Fitting an antibody to an acidic helix-hairpin-helix surface

How does a binder cover a surface where carboxylates crowd around a few hydrophobic side chains? Burying those charges costs hydration, and the interface must repay that cost. This is the problem posed by the helix-hairpin-helix domain-containing protein of Usitatibacter palustris. Every structure and outcome here is calculated, with the predicted interface as the basis for judgment, and none is measured.

The target sequence is: MDETPKELFMRTLKVEPSIAGELEAAGFTCLDEVAYVPQDELLEVANVPEAQLLELRRMARIYLLSAESGDSSGMPDV

The starting antibody Fv is: VH: QVQLQQSGPELEKPGASVKISCKASGYTFTNHILNWVKQSHGKSLEWIGLIFPDSGYASYNQKFRGKATLTVDKSSSTAYMDLLSLTSEDSAVYFCARYERRERSLAYWGSGTPVTVSS VL: DIELTQSPAIMSASPGEKVTMTCSASSSVESIHWYQQKSGTSPKRWIYDTSKLASGVPGRFSGSGSGNSYSLTISSVEAEDDATYYCQQANGYPYTFGSGTKVEIK

Backbone model:
Amino acid sequence: MDETPKELFMRTLKVEPSIAGELEAAGFTCLDEVAYVPQDELLEVANVPEAQLLELRRMARIYLLSAESGDSSGMPDV
Amino acid sequence: QVQLQQSGPELEKPGASVKISCKASGYTFTNHILNWVKQSHGKSLEWIGLIFPDSGYASYNQKFRGKATLTVDKSSSTAYMDLLSLTSEDSAVYFCARYERRERSLAYWGSGTPVTVSS
Amino acid sequence: DIELTQSPAIMSASPGEKVTMTCSASSSVESIHWYQQKSGTSPKRWIYDTSKLASGVPGRFSGSGSGNSYSLTISSVEAEDDATYYCQQANGYPYTFGSGTKVEIK
């Protein structure tokens, strides 16, 4: 079963459904995008404080680095 | 107008390497993800990977790890793909394409770079 | 990997005919995109997010579907519709394309 972006964000970023839903509504589909889209684009996510969005970026980057050191089913290597 | 101008056709020997360029114009280069796609002999399209130009972070189809390397030069608004250890299976047309994140699709495609590998 | 199966591989149509082609996904996806490619040219985005027409695409084109099953319909084909149409998913890596439906206009 494929995981939705909302489910992915809840699992990997440890966020509430409402925040995961706001990321999905803003068009984010994977951690790569949370980590690496232009900051202005990340900070346009509605109803989430900017400081929290920047923390989610940091967590996404950390997650991607650990997944790069090992296999992660359904995740990109880099 | 958004344009992705790719380098011209390549003819190479097996075992050689080639570097294909994709020069972007008409938009802010660092603001958009670029994808690379292979099309073999008018067959179906294969996704090679993508790159975030601001950071240089790239994600690859597992099938192309060790074959393709994606880079950018921000100062010239140009993306590059290196293909290593060429074989006849690498003969194809290679496209760069700009990903539109809100639309989850490839809205703008490059002109295409034919690569021919012959013995 | 999500495999996309397009049907038919090749079809012929006369101007004015309605044609429908399908794209079947091996796993459920949220949306499918369609690209038109004419011989010797780059693909062009044609339909995105299942049903939204790209800029400049004629209203005779439509897209529909959900889950595993998607389609592209041309209500009344014209000579300029002679091309190959590819479906694509970007729901998860690796992104994948169907093998294409070649539409030949008589």

HC and LC mark the antibody's heavy and light chains, each numbered sequentially. Residues without either label belong to the target. Each round edits the incumbent, the best design so far, and is compared with it.

Round 1 combines HC D54E, where the aspartate has no steady contact, with LC E30K, where the glutamate sits near the similarly charged E24. The calculation is indifferent, and the incumbent stays. LC K30 forms a salt bridge with E24, while HC E54 finds no partner. Perhaps this ion pair gains little over hydration.

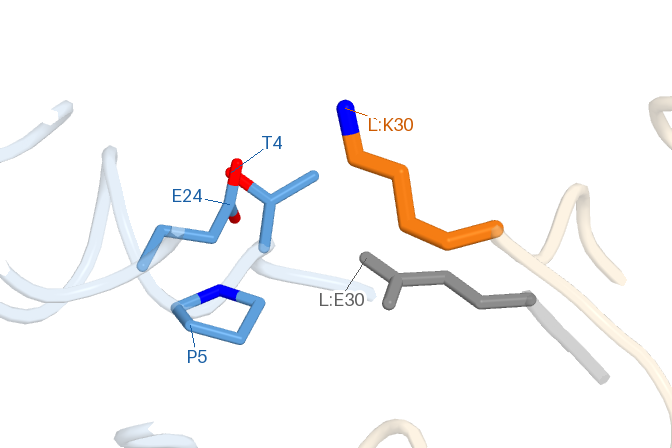
LC E30K near T4, P5 and E24, with the old side chain gray, the new one orange and target residues blue. Only one of the repeated predictions is pictured each time, with dashes for its possible hydrogen bonds; the text counts only contacts that most of the models share.

Round 2 makes HC F52V in CDR-H2, where the ring lies against D32, E33, Y36 and V37. The edit is strongly disfavored by the calculation. No reliable pose emerges, probably because valine is too short to span that patch.

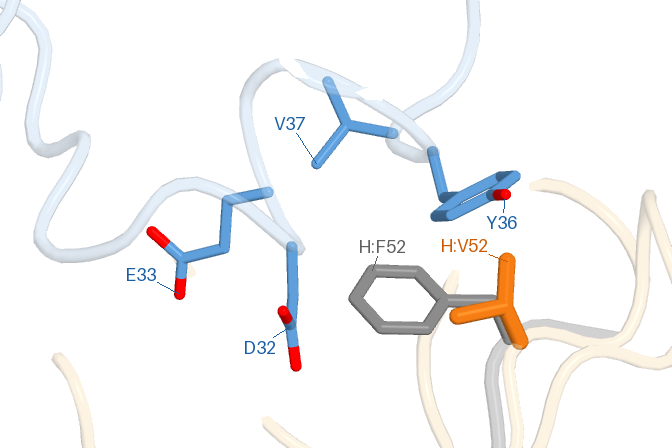
HC F52V, laid onto the earlier pose, with D32, E33, Y36 and V37.

Round 3 tries HC S55T, at a serine resting on Y36. This is predicted to destabilize the complex. Threonine still touches Y36, but two hydrogen bonds disappear, from HC R101 to the G27 backbone and from LC Y93 to D32. The extra methyl may nudge the partners out of register.

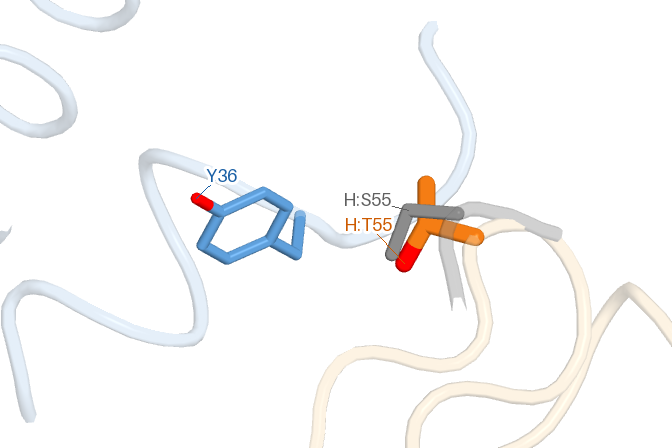
HC S55T beside Y36.

In round 4, HC S59L replaces a serine that hydrogen bonds to D32. The calculation strongly disfavors it and cannot place the antibody with confidence. Leucine likely crowds the carboxylate while offering it no donor.

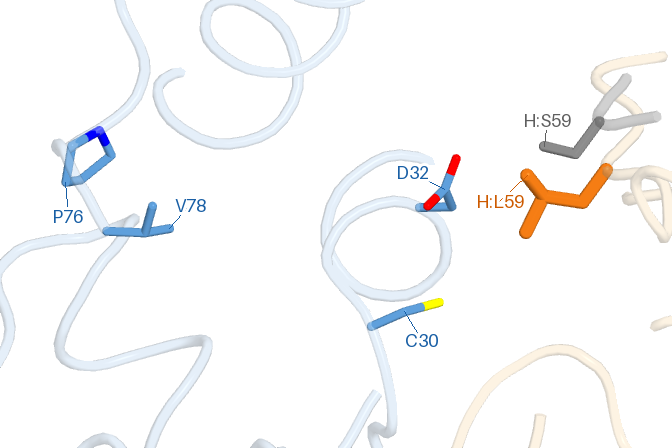
HC S59L with C30, D32, P76 and V78.

Round 5 joins HC S59V, HC Y99T and HC R101T. The serine bonds to D32, and the tyrosine grazes T29 and E33. The arginine, in CDR-H3, donates hydrogen bonds to the A26 and G27 backbone, lies along F28 and E33, and pairs with E41. The set is disfavored, and its pose is uncertain. Losing polar partners at both D32 and E41 is a plausible cause, though the edits cannot be separated.

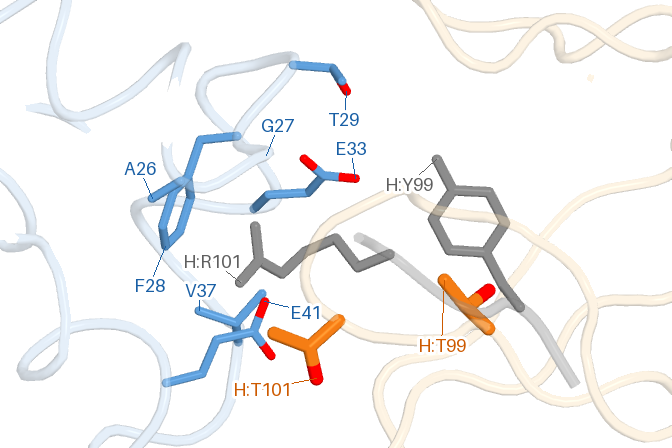
HC R101T and HC Y99T with A26, G27, F28, E33 and E41.

Round 6 makes HC Y57F, at a tyrosine touching D32, Y36 and V78. The predicted destabilization is large, and no dependable pose remains. Only a hydroxyl is removed, suggesting that a polar tip matters here, although the incumbent shows no hydrogen bond from it.

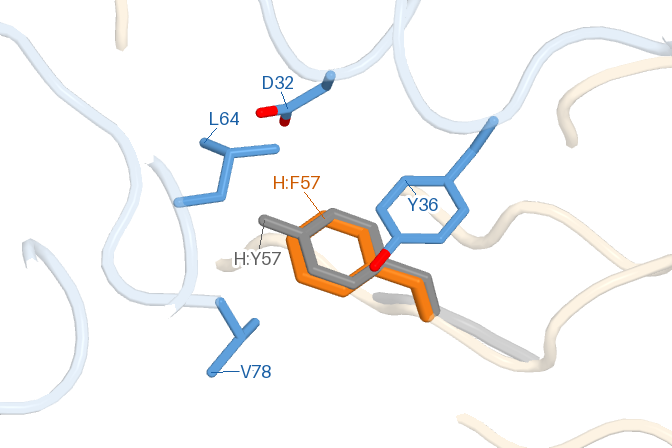
HC Y57F, laid onto the earlier pose, with D32, Y36, L64 and V78.

Round 7 returns to the serine on Y36 with HC S55A. This is predicted to stabilize the complex, and it becomes the incumbent. Alanine keeps the Y36 contact, and HC R102 now meets A26. Together with the threonine result, this suggests a tight spot that suits a small side chain and needs no hydroxyl.

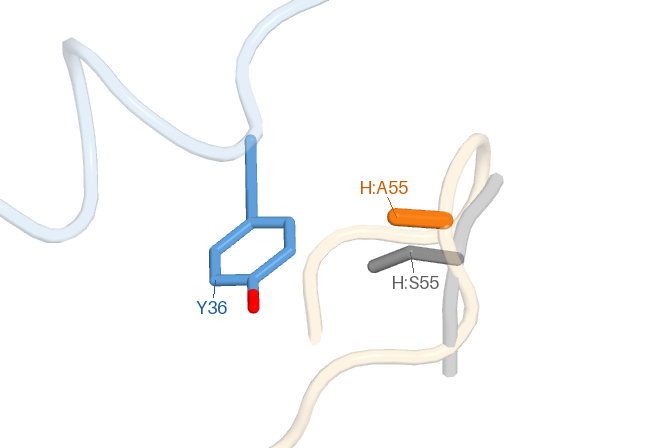
HC S55A beside Y36.

Round 8 combines HC Y99N, HC R101Y and LC E30Y. Beforehand, HC Y99 brushes E33, HC R101 holds its network from A26 to E41, and LC E30 has no steady partner. The calculation strongly disfavors the trio. The pose shifts: HC Y101 touches V37 and E41, HC N99 loses contact, and LC Y30 bonds to E24. Other new interactions appear, including a salt bridge from HC R102 to E44, while LC Y93 loses its bond to D32. The gains apparently cannot replace the original arrangement.

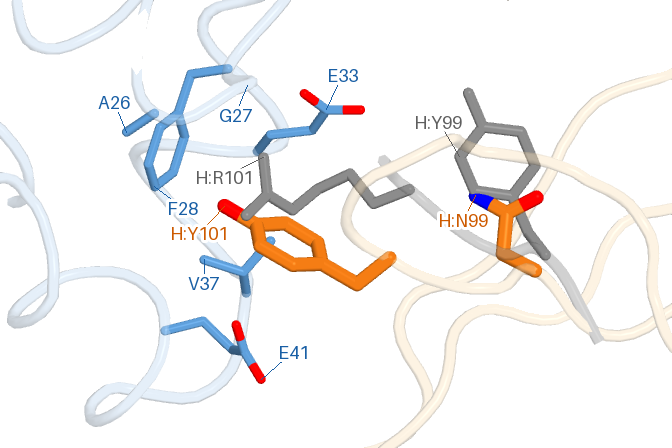
HC R101Y and HC Y99N with A26, G27, E33, V37 and E41.

Round 9 pairs HC R101A, at that same network, with HC R102Y, at an arginine bonded to the A26 backbone. The complex is predicted to be far less stable, with no trustworthy pose. Removing two cationic donors from an acidic surface is the likely reason, but their shares are unknown.

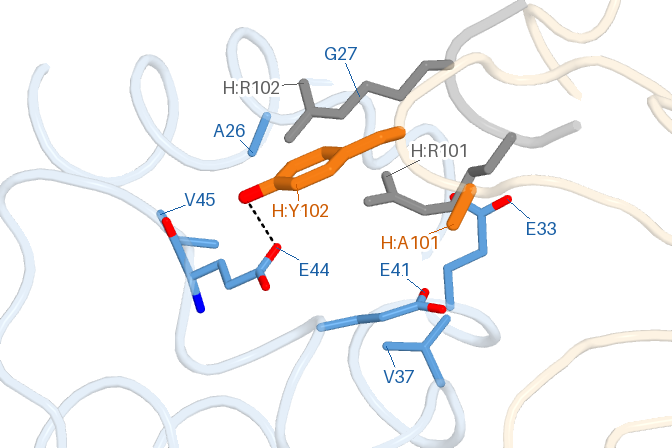
HC R101A and HC R102Y with A26, G27, E33, E41 and E44.

Round 10 tries HC Y57Q, where the ring now contacts D32 and Y36. Predicted stability is essentially unchanged, so the incumbent stands. Glutamine keeps only the Y36 contact, and HC D54 settles against P38. Since phenylalanine fares so much worse, a polar end may count for more than a ring.

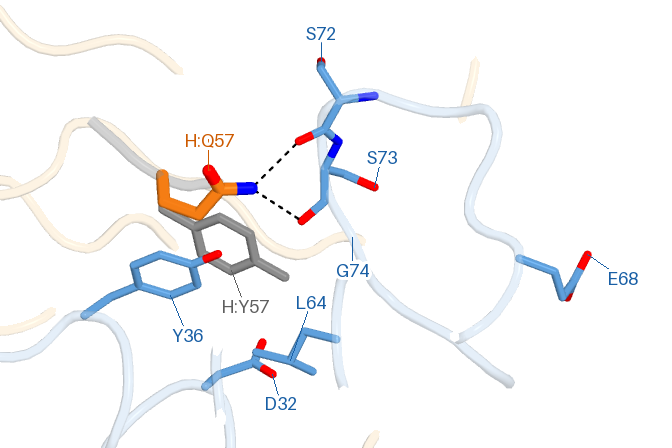
HC Y57Q with D32, Y36, L64 and E68.

Round 11 combines HC T30L and HC D54E, at two residues that just graze P38. The pair is favored by the calculation and carried forward. HC L30 remains a glancing contact, while HC E54 rests against the proline. Its extra methylene may supply the reach, but this edit brought no gain in the round 1 combination and cannot take sole credit.

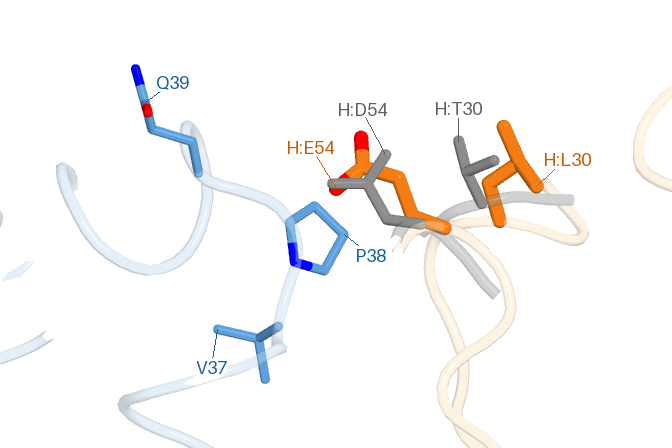
HC D54E and HC T30L near V37, P38 and Q39.

Round 12 makes LC Y93G in CDR-L3, where the tyrosine lies against D32 and hydrogen bonds to it. The calculation disfavors the edit. Glycine makes no steady contact, and HC S59 also loses its bond to D32, so the ring may help hold both chains around that aspartate.

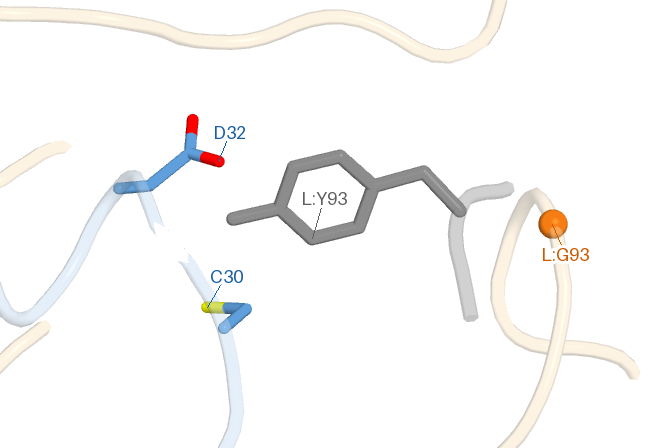
LC Y93G with C30 and D32.

Round 13 brings together HC F52L, on the patch from D32 to V37, HC S59T, at the serine bonded to D32, and LC S28M, at a position without steady contact. A large destabilization is predicted, and the binding mode is unresolved. Either HC edit could be responsible, given the earlier losses at both positions.

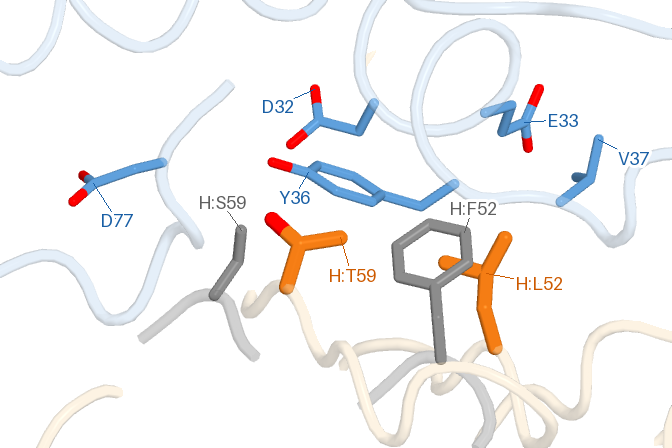
HC F52L and HC S59T with D32, E33, Y36 and V37.

Round 14 makes HC L34I, LC S31Y and LC G92E, all at residues lacking steady target contact. The combination is predicted to stabilize the complex and takes over as incumbent. HC I34 still has no partner, LC Y31 skims T29, and LC E92 sits near the like charge of D2. These contacts do not explain the gain.

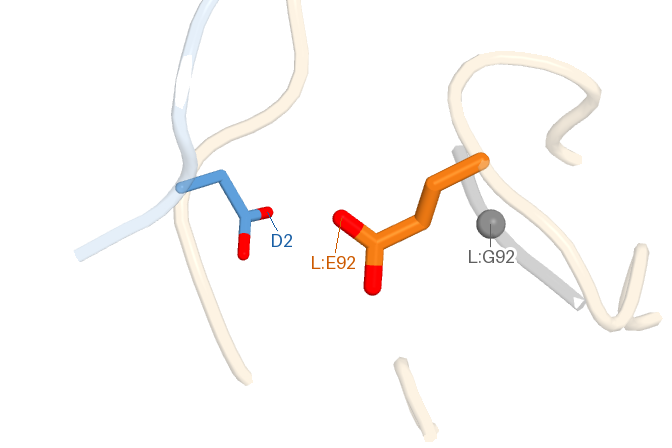
LC G92E near D2.

Round 15 tests HC Y57A, where the tyrosine touches Y36 and now hydrogen bonds to D32. It is strongly disfavored. Alanine retains only the Y36 contact. Like phenylalanine, and unlike glutamine, it lacks a polar end, which again seems to be what this position needs.

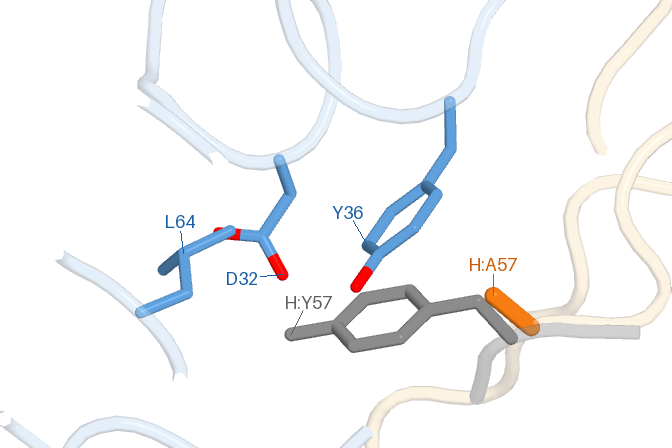
HC Y57A with D32, Y36 and L64.

Round 16 pairs HC L30T, at the leucine grazing P38, with LC E92K, at the glutamate near D2. The calculation predicts a much less stable complex. HC T30 still grazes P38 and LC K92 forms a salt bridge with D2, but the pose shifts and LC Y93 loses contact with C30. The new ion pair may come at the expense of the overall fit, though the threonine could also contribute.

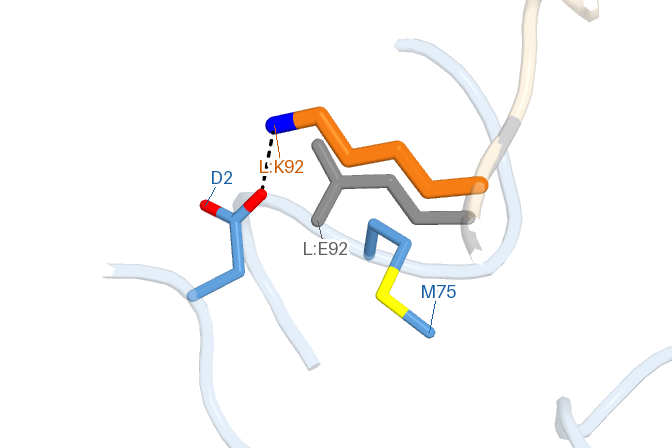
LC E92K near D2 and M75.

The best design is therefore the round 14 incumbent, carrying HC T30L, L34I, D54E and S55A with LC S31Y and G92E. Its interface is confidently modelled, and it is strongly favored over the start.

Its sequence is: VH: QVQLQQSGPELEKPGASVKISCKASGYTFLNHIINWVKQSHGKSLEWIGLIFPEAGYASYNQKFRGKATLTVDKSSSTAYMDLLSLTSEDSAVYFCARYERRERSLAYWGSGTPVTVSS VL: DIELTQSPAIMSASPGEKVTMTCSASSSVEYIHWYQQKSGTSPKRWIYDTSKLASGVPGRFSGSGSGNSYSLTISSVEAEDDATYYCQQANEYPYTFGSGTKVEIK

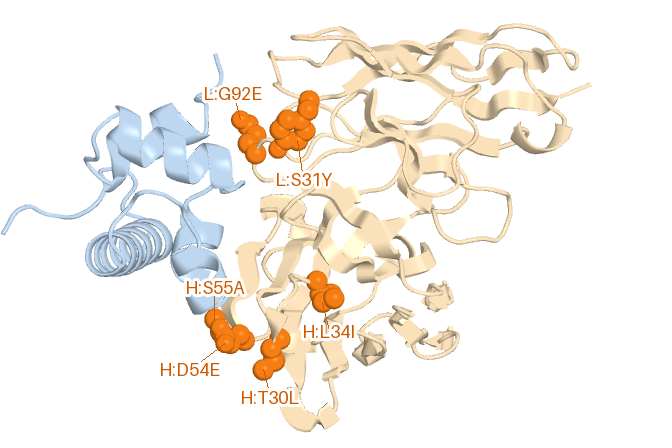
The final complex, with the target pale blue, the binder pale orange and side chains that differ from the start as orange spheres.

So what does this target want? The predictions favor a core built around D32, E33, Y36 and V37: a broad ring at HC F52, a small alanine at HC 55, a long side chain with a polar end at HC 57, and tyrosine at LC 93. They also favor keeping the small, polar HC S59, although its bond to D32 is not evident in the final model. HC R101 supplies backbone hydrogen bonds at A26 and G27 and salt bridges to E33 and E41. Every design lacking it fares worse, though it is never edited alone. At the rim, HC L30 and HC E54 are favored as a pair beside P38.

The predictions argue against shrinking the core aromatics to small nonpolar residues, adding bulk at HC 55 or HC 59, and removing the polarity of HC 57. They also give no support to reversing charges merely because the target is acidic: both designs that add a lysine make the expected salt bridge, and neither is predicted to bind better.